The target was a nucleotidyltransferase family protein from Sphingomonas.

Target sequence: MKVAAVLLAAGRSDRFTDGDKLAALLGDLPLGLHAARTLTSLPLDRHIVVTGSGGMAWPDFTVVPNDRRDAGMAKSIALGVSAARRADIDAVLIALADMPFVSVAHLERLVARYRGPDTMVASSDGIFRMPPALFGATWFDTLETLSNDRGARAILEQAEIVLANPAELQDVDRVADLEAAKGRFPE

Starting minibinder sequence: MTKEELLAKLREIMPRLRKMQAEAEGGDDDYTEQEVYDYFQGHPDDPLFQEFMRLYKEYREAGQ

Predicted structure:
């Protein structure tokens, strides 16, 4: 079974008023590189990142640009899944670059739930289903044809869940979120 | 407040928000949690939704 990580890093920083949020430092790394580092520590077959217009480097990732004006999550998912499909991948692990605290152990639990092409497993904090999420190949056509970000979130309602501590699933959207996240890192 | 206490409060509020959406849209109250959340993002001033968001932010930030 061949697994690709698809890291979504093309999101706009519309609510982040201090520039490109993925480039902002959180501890000793840019925000987006925390999730990237965790994904590359897993023994996956491919690491794909879908990037926006930012100039960040993504070591050890295949970069797929999504620099169109409507660079929504649905389009980013489609691009990453298309790239994974071209690499003969059996499952995609979709993760968000603005969720810096997801543990290796949690990602391992998600991948361990693979049971075949029909597999769909999402993270959950006990309230919502969300990325990171694992999709078997049966879902690739659906993922490539999502029409909007609402549809991208809605697909996960069918997913089996793996619970994570809510702190692991903390995302950064606004400057205040980054400031709160910094409390988890000594300066 | 503990993570478990926050989760319990959030689970108590969610069905109330779901019912408000069902009443507003004239529909059944079988919306998913994500559908309820998405609906209330268009109604950010609703006091019950504001309380949900305050507790959810605290829950997401809970260490353990």
């Amino acid at each position: 079974m061949k697994v690709a990580a698809v890291l979504l890093a093309a999101g706009r920083s519309d609510r982040f008023t201090d520039g490109d949020k993925l480039a902002a430092l959180l501890g000793d790394l840019p925000l987006g590189l925390h999730a990237a580092r965790t994904l590359t520590s897993l023994p996956l077959d491919r690491h794909i990142v879908v990037t926006g217009s930012g100039g960040m480097a993504w070591p050890d990732f295949t970069v797929v640009p999504n620099d169109r004006r409507d660079a929504g999550m649905a389009k980013s998912i489609a691009l990453g899944v298309s790239a994974a499909r071209r690499a003969d991948i059996d499952a995609v692990l979709i993760a968000l670059a603005d969720m810096p605290f997801v543990s290796v152990a949690h990602l391992e639990r998600l991948v361990a739930r693979y049971r075949g092409p029909d597999t769909m497993v999402a993270s959950s904090d006990g309230i919502f289903r969300m990325p990171p999420a694992l999709f078997g190949a049966t879902w690739f056509d659906t993922l490539e044809t999502l029409s909007n970000d609402r549809g991208a979130r809605a697909i996960l309602e069918q997913a089996e869940i793996v619970l994570a501590n809510p702190a692991e699933l903390q995302d950064v959207d606004r400057v205040a979120d980054l400031e709160a996240a910094k409390g988890r890192f000594p300066e | 407040m503990t993570k478990e206490e926050l989760l319990a409060k959030l689970r108590e509020i969610m069905p109330r928000l779901r019912k408000m959406q069902a009443e507003a849209e004239g529909g059944d109250d079988d919306y998913t949690e994500q559908e309820v959340y998405d609906y209330f993002q268009g109604h950010p001033d609703d006091p019950l939704f504001q309380e949900f968001m305050r507790l959810y932010k605290e829950y997401r930030e809970a260490g353990q």

All structures and binding effects described here were predicted by computation, and none was measured.

R60->N, made in the starting binder, caused a large predicted loss. In the binder's third helix, R60 had formed a salt bridge with target D171, packed against target L169 and hydrogen-bonded to that residue's backbone. With asparagine, the binder could not be placed on the target with confidence, so no new contacts could be assigned. A short, neutral amide probably lacked the reach and charge to replace arginine here. The starting binder remained the template, meaning the best design so far, on which the next was built.

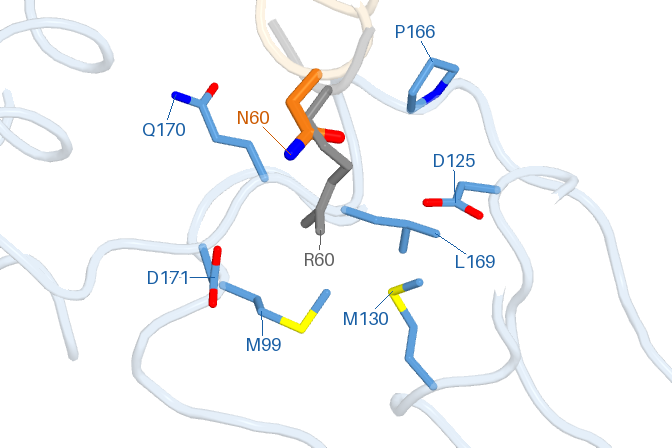
R60->N laid onto the template's pose near target L169 and D171, with the old side chain in gray, the new one in orange and target residues in blue. In every panel, a dashed line is a polar contact in that particular model; the text goes by what most predictions agree on, which may be fewer bonds.

With R60->K, predicted affinity increased. Lysine gave up the salt bridge to target D171 but kept a hydrogen bond to the L169 backbone and packed against Q170, while its own backbone hydrogen-bonded to that of target A167. That salt bridge was therefore dispensable. Since lysine was favored where asparagine was not, a long, flexible, positive side chain seemed to suit this site. K60 was carried into the template.

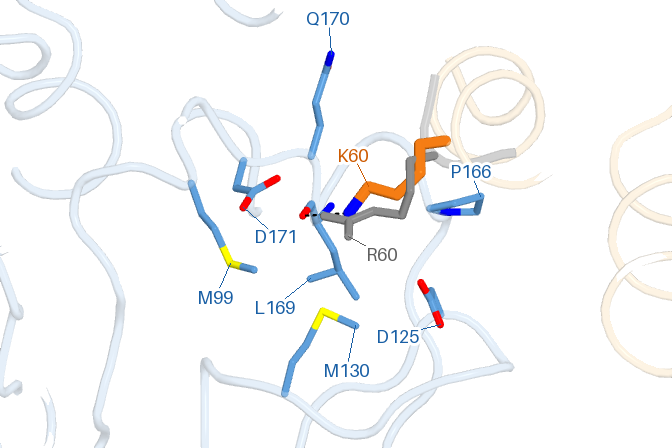
R60->K, shown with target P166, L169, Q170 and D171.

The modelled interface deteriorated sharply with L7->D + Y59->G + E61->R. In the template, L7 of the first helix lay against target G126 and I127. Y59 of the third helix packed on target D125 and P166 and hydrogen-bonded to the D125 backbone, whereas E61 only grazed target A180. The new design had no reliable pose. Placing a charge against I127 and removing the tyrosine ring were both plausible causes, but the effects of the edits could not be separated, and none was kept.

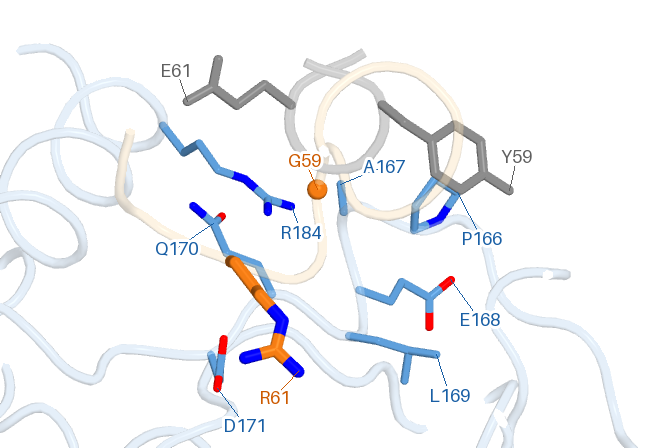
E61->R and Y59->G overlaid on the template's pose, beside target residues P166 to D171 and R184.

R11->Q + D30->N + E33->S was expected to help. In the first helix, Q11 preserved the hydrogen bond that R11 had made to the backbone of target G126. Binder position 30, in a loop, made no lasting target contact as either residue. The clearest change was in the second helix, where E33 had packed on target F128 with its negative charge close to that of target E157. S33 still touched F128, removed the like-charge pairing and added a hydrogen bond to the backbone of target I127. This made serine a plausible contributor, although this design alone could not apportion the gain. All three edits entered the template.

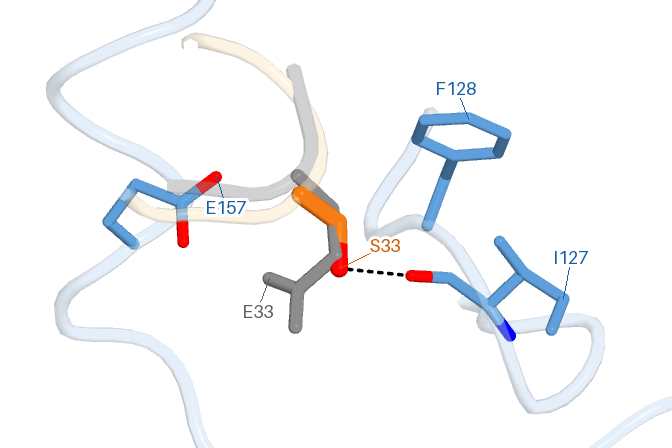
E33->S among target I127, F128 and E157.

P15->A produced a predicted gain. Neither proline nor alanine at this position in the binder's first helix was in steady contact with the target, so contacts did not explain the result. Proline lacks the backbone NH needed for helical hydrogen bonding, and alanine may have steadied the helix next to M14, which rested on target F128. A15 was retained in the template.

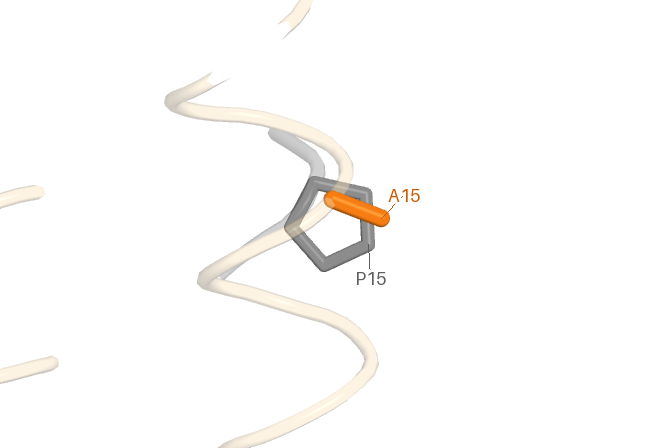
P15->A, with no target residue close enough to be drawn.

Predicted affinity was essentially unchanged by Q34->R. In the binder's second helix, Q34 had packed against target R153. Arginine packed on target F128 instead and brought its positive charge close to R153. Elsewhere, binder K3 regained a hydrogen bond to target N165 that had been present in the starting design. The new contacts may have offset the repulsion, and the template kept Q34.

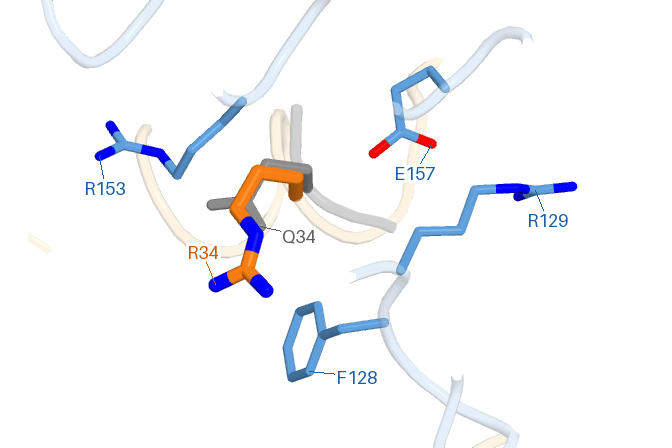
Q34->R, shown with target F128, R129, R153 and E157.

T32->P was expected to hurt severely. T32 lay in the binder loop leading into the second helix and packed against target E157, but the proline design could not be docked with confidence. Threonine often caps the start of a helix through its hydroxyl, whereas proline has no hydroxyl and restricts the backbone. The edit may thus have disturbed the segment that presented S33 to the target. It was discarded.

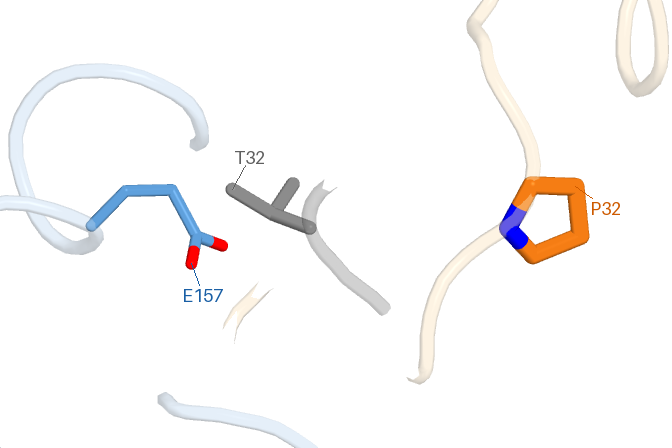
T32->P superimposed on the template's pose next to target E157.

The reversion S33->E gave a design expected to be a weaker binder. Glutamate still packed on target F128, but the hydrogen bond to the I127 backbone disappeared and the like-charge pairing with target E157 returned. Binder F52 also lost its contact with I127, although K3 gained the hydrogen bond to target N165. Because only position 33 was changed, this design supported a contribution from serine to the earlier gain from R11->Q + D30->N + E33->S. S33 stayed in the template.

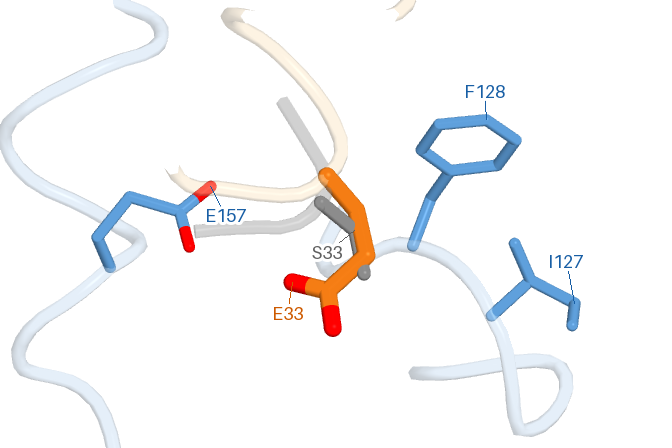
S33->E, shown with target I127, F128 and E157.

K3->L + I13->L + K60->R brought neither a clear predicted gain nor a loss. In the first helix, L3 packed on target P166 as K3 had, and position 13 had no persistent target contact before or after. K60 by now only brushed target P166, A167 and D171, and R60 was similarly loose against P166, Q170 and D171. Elsewhere, target R153 lost its packing with binder Q34 and its salt bridge with binder D38. These contacts appeared expendable in this setting, although opposing effects among the edits could have cancelled. The template was left as it was.

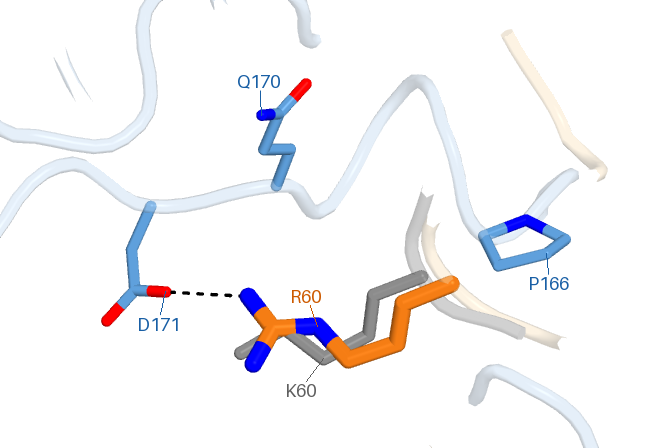
K60->R beside target P166, Q170 and D171.

M20->Q left the modelled interface about as good as before. Neither side chain at this position in the binder's first helix engaged the target consistently. Exchanging a nonpolar residue for a polar one of similar size, both compatible with a helix, evidently mattered little here. The edit was not carried forward.

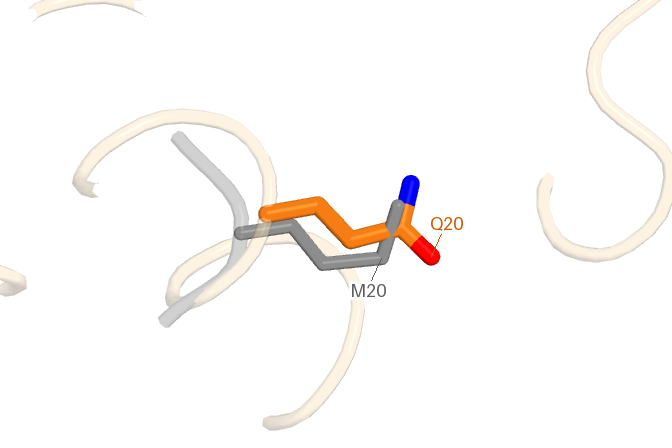
M20->Q, with no target residue near enough to appear.

Q34->A made no appreciable difference to predicted affinity. The packing of binder Q34 against target R153 was lost, and alanine made only glancing contact with target F128 and E157. As both a longer, charged residue and a much smaller one were tolerated, position 34 appeared to contribute little despite lying at the interface. The template again kept glutamine.

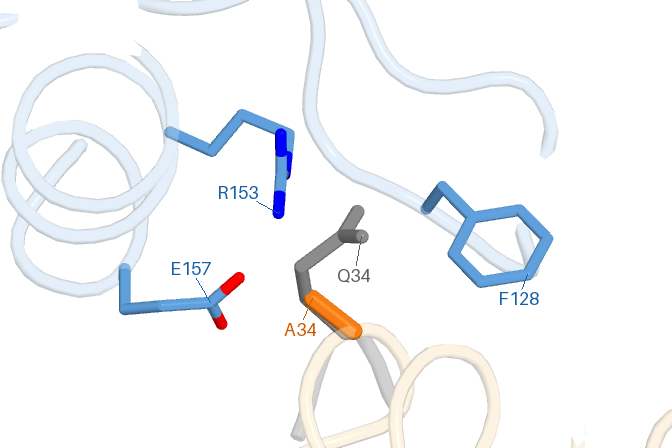
Q34->A, shown with target F128, R153 and E157.

A large predicted loss followed T32->I + D38->E + F52->I. In the template, binder T32 touched target E157, D38 of the second helix formed a salt bridge with target R153, and F52 of the third helix packed against target I127 and F128. No dependable pose emerged after the edits. Isoleucine, like proline before it, removed the hydroxyl at position 32. Glutamate kept the charge at position 38 but lengthened the side chain, and isoleucine at position 52 replaced a broad aromatic face with a smaller, branched group. Any of these could have contributed, and none was adopted.

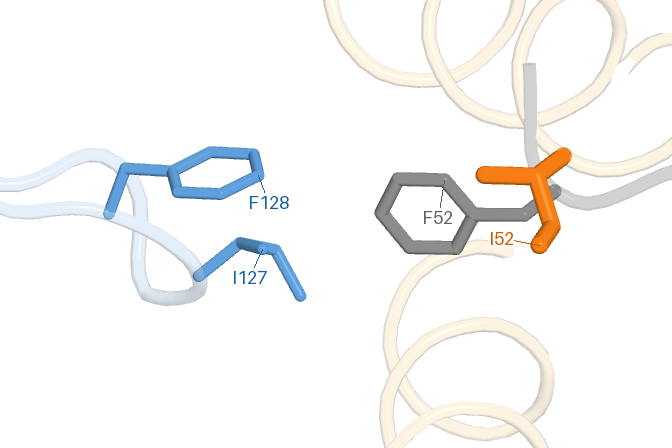
F52->I laid onto the template's pose near target I127 and F128.

Predicted affinity decreased with Y56->H. In the binder's third helix, Y56 had hydrogen-bonded to target D125 and packed against D125, I127 and F128. Histidine preserved the hydrogen bond and the F128 contact but no longer packed on D125 or I127. Binder S33 and Y59 picked up packing on I127, apparently without making up the difference. The hydrogen bond alone thus seemed insufficient, with the larger tyrosine ring probably filling the site better. Y56 was kept.

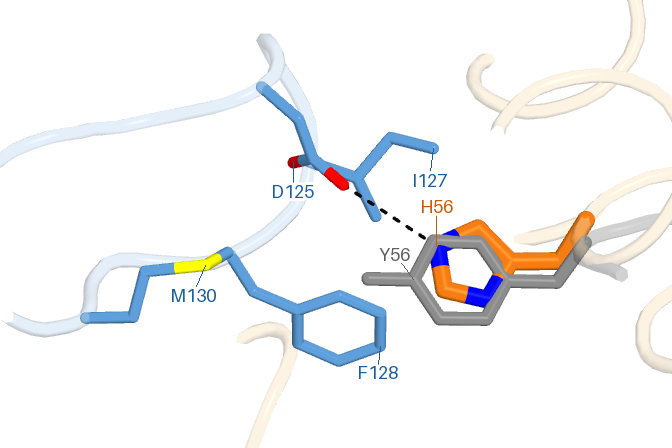
Y56->H among target D125, I127, F128 and M130.

Y56->N was expected to yield a much weaker binder. Asparagine held no steady contact with the target, so both the hydrogen bond to D125 and the ring packing were gone. Binder F52 also lost contact with target I127, and a hydrogen bond gained between binder K3 and target N165 did not compensate. Although asparagine can donate hydrogen bonds, it was probably too short to reach D125 and offered no ring to set against F128. The template was unchanged.

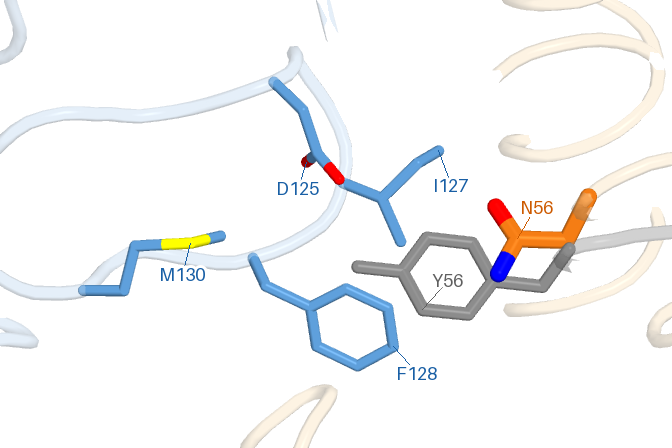
Y56->N, shown with target D125, I127, F128 and M130.

With Y56->G, the modelled interface deteriorated greatly. Glycine removed the whole side chain that had linked the binder to target D125, I127 and F128, and the position of the binder became uncertain. Its flexibility may also have weakened the third helix. Taken with histidine and asparagine, the result suggested that this site required a large aromatic residue bearing a hydrogen-bonding group. Tyrosine remained in the template.

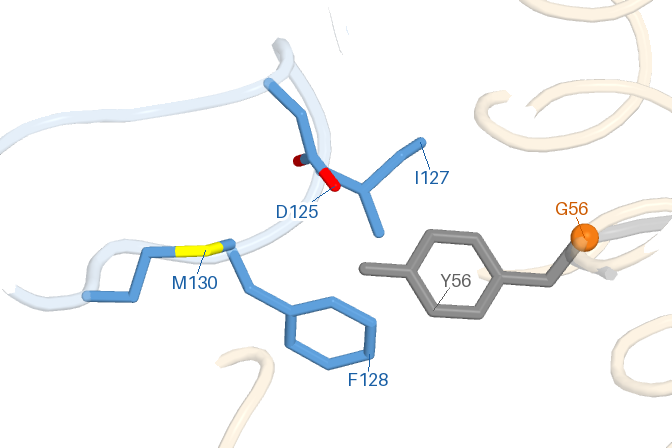
Y56->G overlaid on the template's pose beside target D125, I127, F128 and M130.

S33->V resulted in a predicted loss. Valine packed against target I127 and F128 but could not replace the hydrogen bond from serine to the I127 backbone. Elsewhere, binder Q11 lost its hydrogen bond to the target G126 backbone, M14 came away from F128 and F52 from I127, suggesting that the branched side chain had shifted the binder. Valine carried no charge, so avoiding repulsion from target E157 was not enough. Both valine and glutamate were bulkier than serine and lacked its bond to I127, which pointed to a preference for a small hydroxyl residue. The edit was not kept.

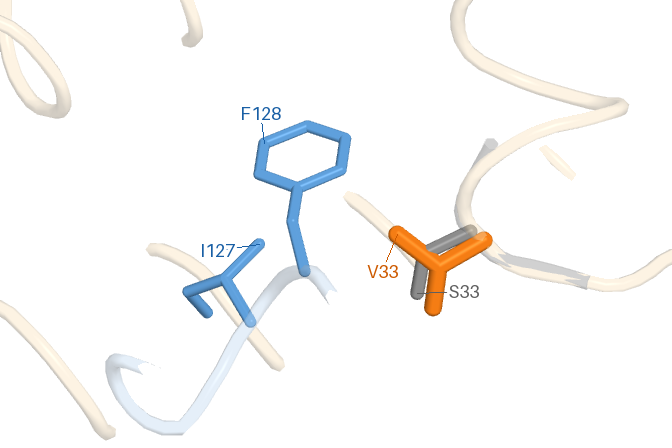
S33->V next to target I127 and F128.

The best design overall was therefore the template carrying R11->Q + P15->A + D30->N + E33->S + R60->K. It had a confidently modelled interface and was expected to be a much stronger binder than the starting design.

Final sequence: MTKEELLAKLQEIMARLRKMQAEAEGGDDNYTSQEVYDYFQGHPDDPLFQEFMRLYKEYKEAGQ

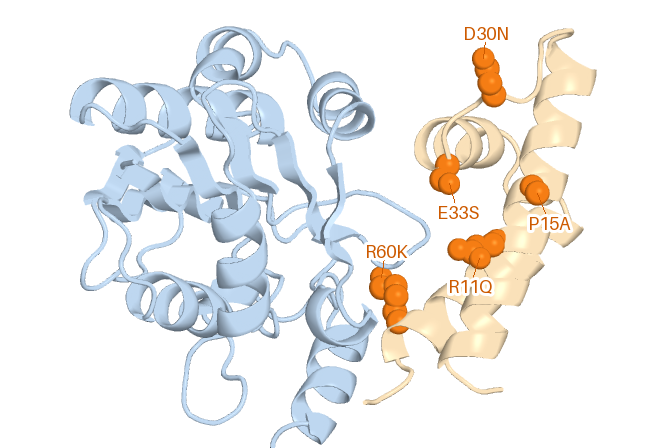
The whole final complex, with the target in pale blue, the binder in pale orange and the side chains that differ from the start as orange spheres.

The predictions favored a binder that surrounded the target loop from D125 to F128 with nonpolar and aromatic side chains while hydrogen-bonding to its backbone. Binder L7, L10 and F52 covered I127, and M14, Y37 and F52 met F128, although none of these was tested alone. The clearest preferences were for tyrosine at binder position 56, packing on the loop and bonding to D125, and for serine at position 33, small enough to fit and able to bond to the I127 backbone. Binder Q11 and Y59 bonded to the backbone of target G126 and D125, respectively, with Y59 also resting on P166.

Around this core, the predictions favored threonine at binder position 32, alanine over proline at position 15, and a long, positive side chain at position 60, although lysine made little contact there in the final model. Positions 20 and 34 tolerated the substitutions tried. They disfavored shrinking Y56, placing asparagine at position 60 or proline at position 32, and filling position 33 with a branched nonpolar residue or an acid close to target E157. Combined edits that replaced L7 and Y59, or T32, D38 and F52, were also strongly disfavored, without identifying a single cause.